The target is the ribosomal silencing factor RsfS, from an unclassified member of the Actinomycetota.

Target sequence: MPDPSASEHLARDIVALAAGKKAEGIVVLSMDEAVSYTDFFVVVSGANPRQTRSIADEIQRRLRPRHRPARVEGEREGEWILIDYVDVVVHIFTTAARDFYRLETLWGDVPRVDVSAGA

Starting design, a nanobody, numbered straight along the chain: QVQLVESGGGLVQAGGSLRLSCAASRRTYLIIDMAWFRQAPGKEREFVAKISIGDGTTTYGDSVKGRFTISRDNAEYLVYLQMDSLKPEDTAVYYCAAERLQPGSPGQPTKIYWGQGTQVTVSS

Everything said here about structure, binding and ranking is computed; nothing has been measured at the bench.

## G54N with S105R

Our first candidate carries two replacements, G54N in CDR2 and S105R in CDR3, and it scores level with the starting design. That gives no reason to switch, so the start remains the working design. In the model, G54 only just reaches the target's L106, while N54 rests against it properly. At the other position, S105 makes a hydrogen bond through its backbone to the target's Y101, and R105 holds no steady contact at all. One modest gain and one loss may roughly cancel, though the pair can't tell us what each does alone.

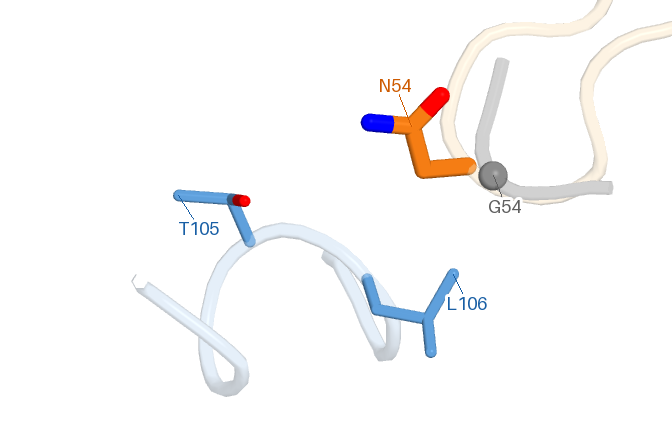
Close-up of G54N, with the old side chain in gray, the new one in orange and the target's T105 and L106 in blue. Each close-up shows one of several predicted models, with close polar atoms joined by dashes; the text follows the consensus of the predictions, so the two can differ.

## L30F with L101I

Next come two swaps of one hydrophobic residue for another: L30F in CDR1 and L101I in CDR3. This candidate scores far below the working design and is dropped. Before the change, L30 sits against the target's W80 and L82, and L101 against W80 and Y101. Afterwards the prediction settles on no reliable placement, so there are no new contacts to read. Both new side chains are still hydrophobic, so greasiness alone is evidently not enough; the size and shape of the side chains may matter here too. Which replacement does the harm stays open.

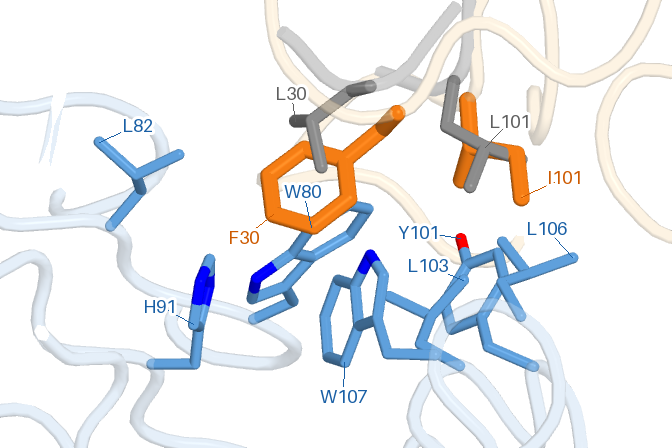
Close-up of L30F and L101I, with the target's W80, L82, H91, Y101, L103, L106 and W107.

## R100Q with G104H

Both replacements here are in CDR3: R100Q removes a positive charge, and G104H puts a ring where there was no side chain. The candidate scores below the working design, which stays in place. R100 forms a salt bridge with the target's E73, although it also lies near R71, a like charge. G104 lies close to G74, E77, E79 and W80. The new complex is not predicted with confidence, so its contacts can't be trusted. Neutral Q100 cannot keep a salt bridge, which may be part of the cost, but H104 changes at the same time.

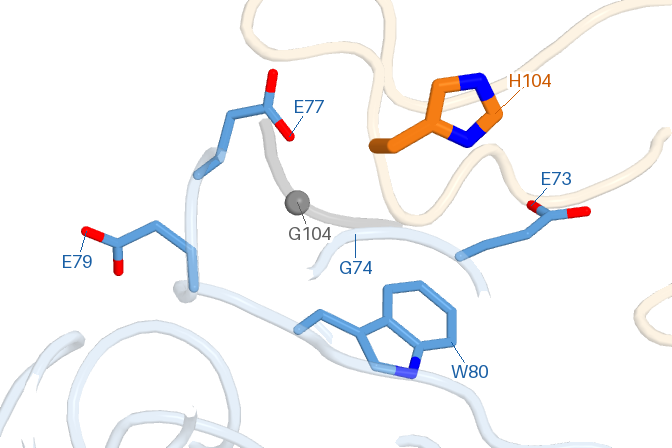
Close-up of G104H, with the target's E73, G74, E77, E79 and W80.

## G54Y with G107S

We return to position 54 with a larger side chain, G54Y, paired with G107S in CDR3. This candidate scores above the working design and takes its place. Where G54 hardly reached the target's L106, Y54 lies against both L106 and W107. Neither G107 nor S107 has a steady target contact. The likely reason for the gain is that an aromatic ring at 54 covers hydrophobic surface that glycine leaves open, but the two changes were never separated, so S107 can't be ruled out as a contributor.

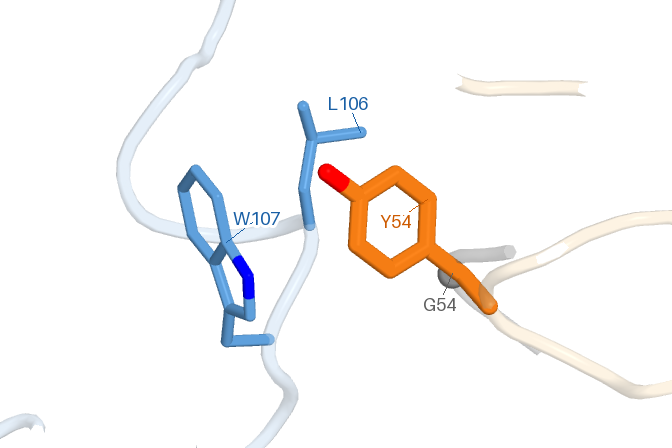
Close-up of G54Y, with the target's L106 and W107.

## R27Y with G104H

Now R27Y in CDR1 is joined by G104H, the histidine we met earlier. The result scores below the working design and goes no further. R27 is a busy residue: it forms a salt bridge with the target's D84, hydrogen bonds involving Y37, R71 and V86, and packing against V86. Y27 keeps only packing, against R71. Meanwhile G104 gives up a backbone-to-backbone hydrogen bond with W80, and H104 merely grazes G74 and E77. Losing the positive charge beside D84 is a plausible cost, but so is the crowding at 104, and this pair doesn't divide the blame.

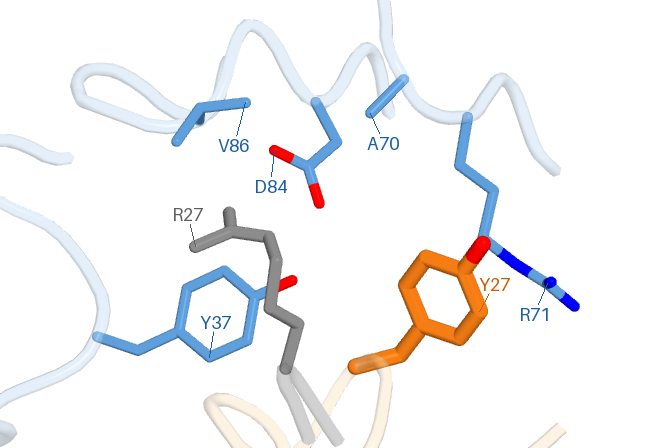
Close-up of R27Y, with the target's Y37, A70, R71, D84 and V86.

## P103R

Here is a single replacement, P103R, in the middle of CDR3. It scores far below the working design, which we keep. P103 packs against the target's E73, W80 and L82. R103 holds on to E73 and W80 and even gains a salt bridge with E73, yet it loses L82. At the same time the binder's own R100 loses its salt bridge with that same E73. So the new charge pairing seems to replace an old one rather than add to it, while some hydrophobic contact disappears.

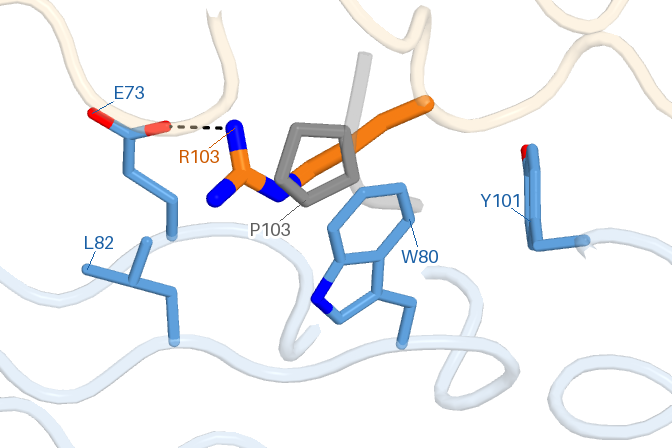
Close-up of P103R, with the target's E73, W80, L82 and Y101.

## T28S with I112L

Two conservative replacements follow: T28S in CDR1 and I112L near the end of CDR3. The candidate scores above the working design and becomes the new one. The contacts don't tell us why. T28 comes only marginally near the target's Y37, S28 has no steady contact, and position 112 touches nothing on the target before or after. We carry both changes forward without a reason for the gain, and without knowing which of them matters.

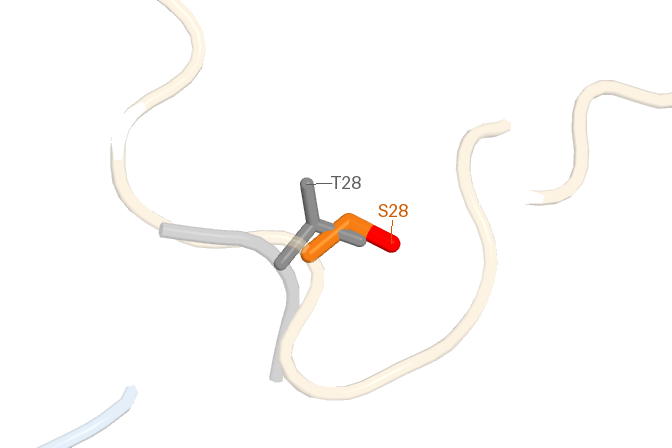
Close-up of T28S, where no target residue is near enough to be drawn.

## R27G with L30V

Both replacements now fall in CDR1: R27G strips away a charged side chain, and L30V trims a hydrophobic one. Together they score below the working design, so neither is kept. R27's salt bridge with the target's D84 vanishes, along with its packing on V86, and G27 only brushes Y37. V30 still packs on W80 and adds L103. Nearby, the binder's S28 picks up hydrogen bonds to R71 and D84, while Y29 loses its own bond to D84. The lost charge at 27 is a reasonable suspect, since V30 keeps hydrophobic contact, but the pair doesn't prove it.

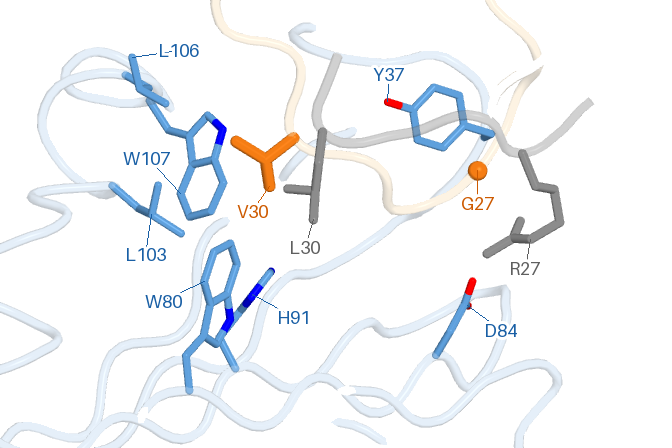
Close-up of L30V and R27G, with the target's Y37, W80, D84, H91, L103, L106 and W107.

## G104L

This candidate tests position 104 by itself, with G104L. It scores far below the working design, and the glycine stays. G104 pairs backbone to backbone with the target's E79 and W80. With leucine there, the model no longer commits to a binding arrangement, so we can't follow those bonds afterwards. The simplest inference is size: leucine brings bulk to a place where the binder's backbone runs close against the target's. This time no second change muddies the picture.

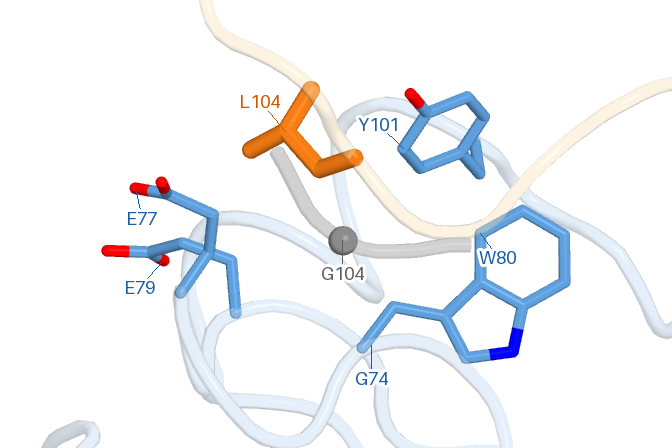
Close-up of G104L, with the target's G74, E77, E79, W80 and Y101.

## R27F with P103F

Two phenylalanines go in together, R27F in CDR1 and P103F in CDR3. The candidate scores far below the working design and is set aside. R27 contributes its salt bridge with the target's D84, and P103 its packing on E73, W80 and L82. The new complex is too uncertain to say what either phenylalanine touches. F27 has no charge to offer D84, which may hurt; F103 is hydrophobic, like proline, but larger. How much each contributes remains unknown.

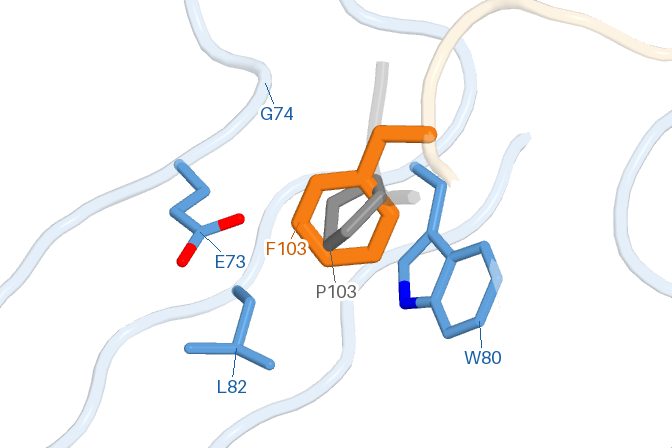
Close-up of P103F, with the target's E73, G74, W80 and L82.

## Y29V

A lone replacement in CDR1, Y29V swaps an aromatic side chain for a small aliphatic one. It scores below the working design, and the tyrosine is retained. Y29 packs on the target's Y37, L82 and D84 and also forms a hydrogen bond to D84. V29 keeps only Y37. The neighbouring L30 gains packing on L82, but that evidently doesn't make up the difference. Valine is smaller and has no hydroxyl group, so it offers less surface and no side-chain hydrogen bond, which fits the predicted drop.

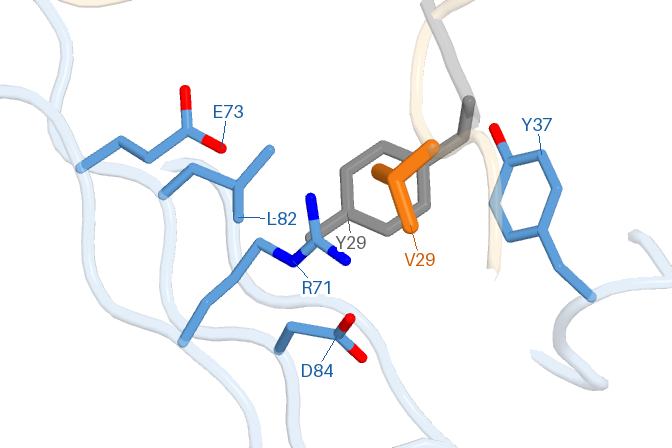
Close-up of Y29V, with the target's Y37, R71, E73, L82 and D84.

## Q108K

Late in CDR3, Q108K exchanges a neutral polar side chain for a positive one. It scores above the working design and is carried forward. Q108 has no steady contact with the target, whereas K108 packs against E77 and forms a salt bridge with it. Some neighbours shift too: the binder's I53 now meets L106, while P109 loses F100. Opposite charges meeting at a formerly idle position is the natural explanation, and since this is the only change, the predicted gain belongs to K108.

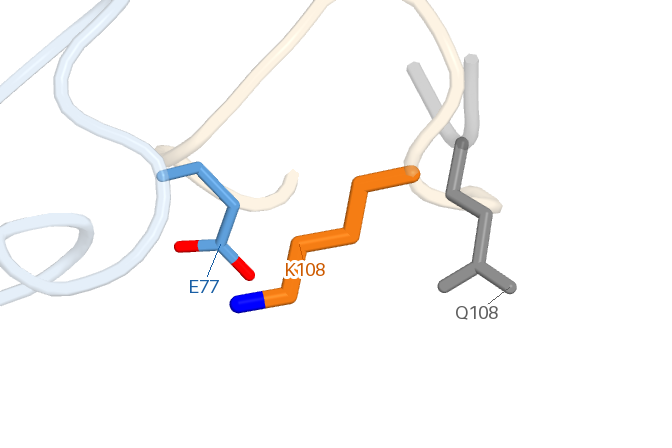
Close-up of Q108K, with the target's E77.

## R100K with S105D

The next pair, in CDR3, is R100K, which preserves the positive charge, and S105D, which adds a negative one. It scores far below the working design and is rejected. R100's salt bridge with the target's E73 is gone, and K100 finds no steady partner despite its charge. S105 had packed on E77 and E79 and made a backbone hydrogen bond to Y101; D105 only skims E77. Placing an aspartate near two glutamates invites repulsion, a likely part of the problem, though the change at 100 may share in it.

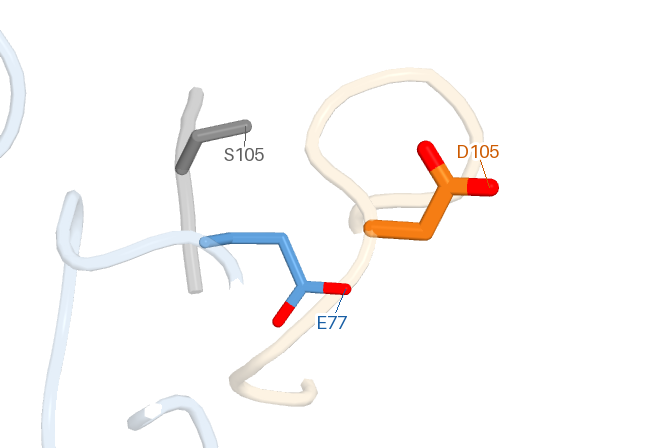
Close-up of S105D, with the old binder laid onto the new pose, beside the target's E77.

## R26L with G104Y

R26L, at the start of CDR1, arrives with G104Y in CDR3. The candidate scores far below the working design, which stands. R26 packs on the target's Y37, and G104 makes its backbone-to-backbone bonds with E79 and W80. No dependable placement comes out of the prediction, so the new side chains can't be assigned contacts. Tyrosine's bulk at 104 is a sensible suspect, given how leucine fared there alone, but R26L may add to the damage.

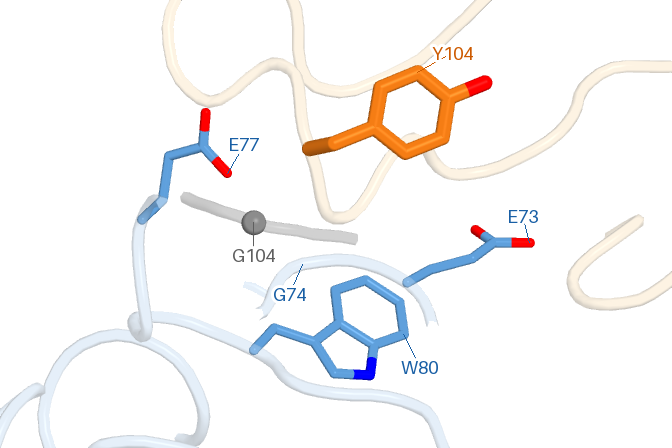
Close-up of G104Y, with the target's E73, G74, E77 and W80.

## Y54G with P106G

Two side chains are removed at once: Y54G returns CDR2 to its original glycine, and P106G empties a CDR3 position. The result scores far below the working design. Y54 packs on the target's T105 and L106 and bonds to the backbone of Y101; G54 barely meets L106. P106 packs on E79, A97, F100 and Y101, and G106 retains only faint contact with F100 and Y101. Lost hydrophobic surface probably explains much of the fall, but the two sites can't be weighed separately. Both side chains stay.

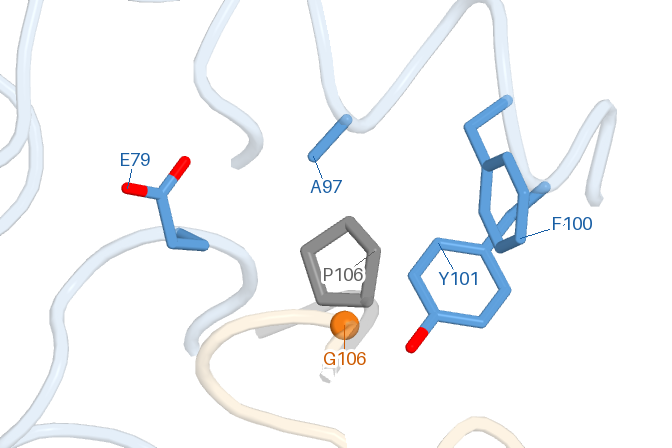
Close-up of P106G, with the target's E79, A97, F100 and Y101.

## P106I

Position 106 now changes alone, with P106I. It scores above the working design and replaces it. P106 packs on the target's E79, A97, F100 and Y101. I106 keeps the last three and adds a hydrogen bond from its backbone to E79. Around it, Y29 shifts, losing F41 and V89 but packing on R71. Isoleucine stays hydrophobic and, unlike proline, has a backbone NH free to hydrogen bond, so the inference is that it keeps the greasy contact while allowing an extra bond.

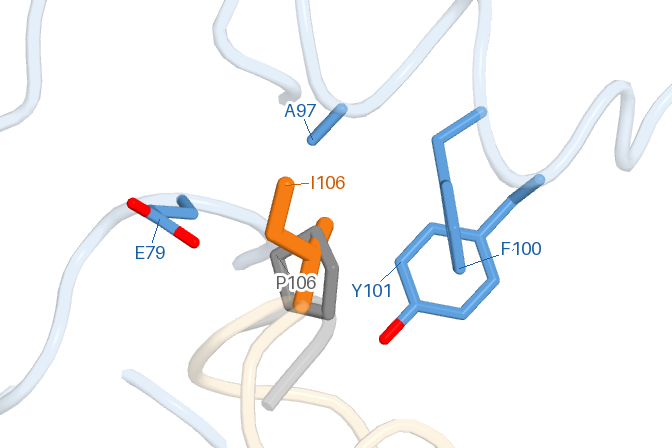
Close-up of P106I, with the target's E79, A97, F100 and Y101.

## Where we end up

The last working design is the overall best. It combines G54Y, G107S, T28S, I112L, Q108K and P106I, and is predicted to score far above the start.

Final design: QVQLVESGGGLVQAGGSLRLSCAASRRSYLIIDMAWFRQAPGKEREFVAKISIYDGTTTYGDSVKGRFTISRDNAEYLVYLQMDSLKPEDTAVYYCAAERLQPGSISKPTKLYWGQGTQVTVSS

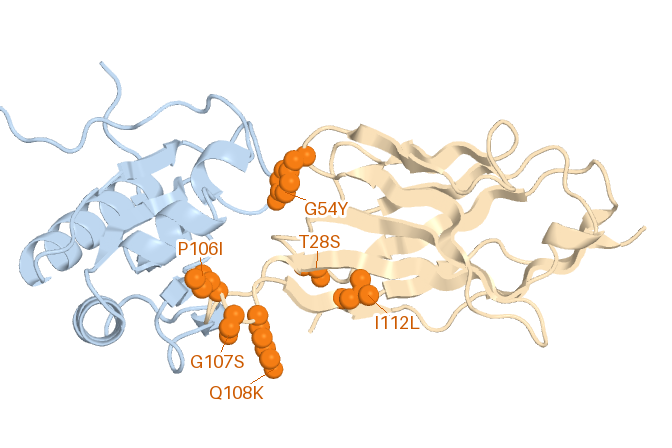
The whole final complex, with the target in pale blue, the binder in pale orange, and the side chains that differ from the start as orange spheres.

## What this target wants from a binder

The predictions favor hydrophobic side chains from CDR1 and CDR3 over the target's W80, L82, F100 and Y101. At 30 and 101, leucine is the best residue tried, though its replacements came only in pairs. Proline serves at 103, where arginine alone fails badly. At 106, isoleucine beats proline, and glycine fared badly in a pair. Tyrosine suits 29, and it looks favorable at 54, beside L106 and W107, with the doubt that paired changes leave.

The target's acidic residues favor positive partners. K108 facing E77 is the clearest case. R27 near D84 and R100 near E73 look worth keeping, but every test of them included a second change, and lysine did not stand in for arginine at 100.

What should be avoided? Above all, a side chain at 104: leucine alone scores far below glycine, and the histidine and tyrosine pairs agree. An acidic residue at 105, near E77 and E79, also looks unwise, though that evidence comes from a pair.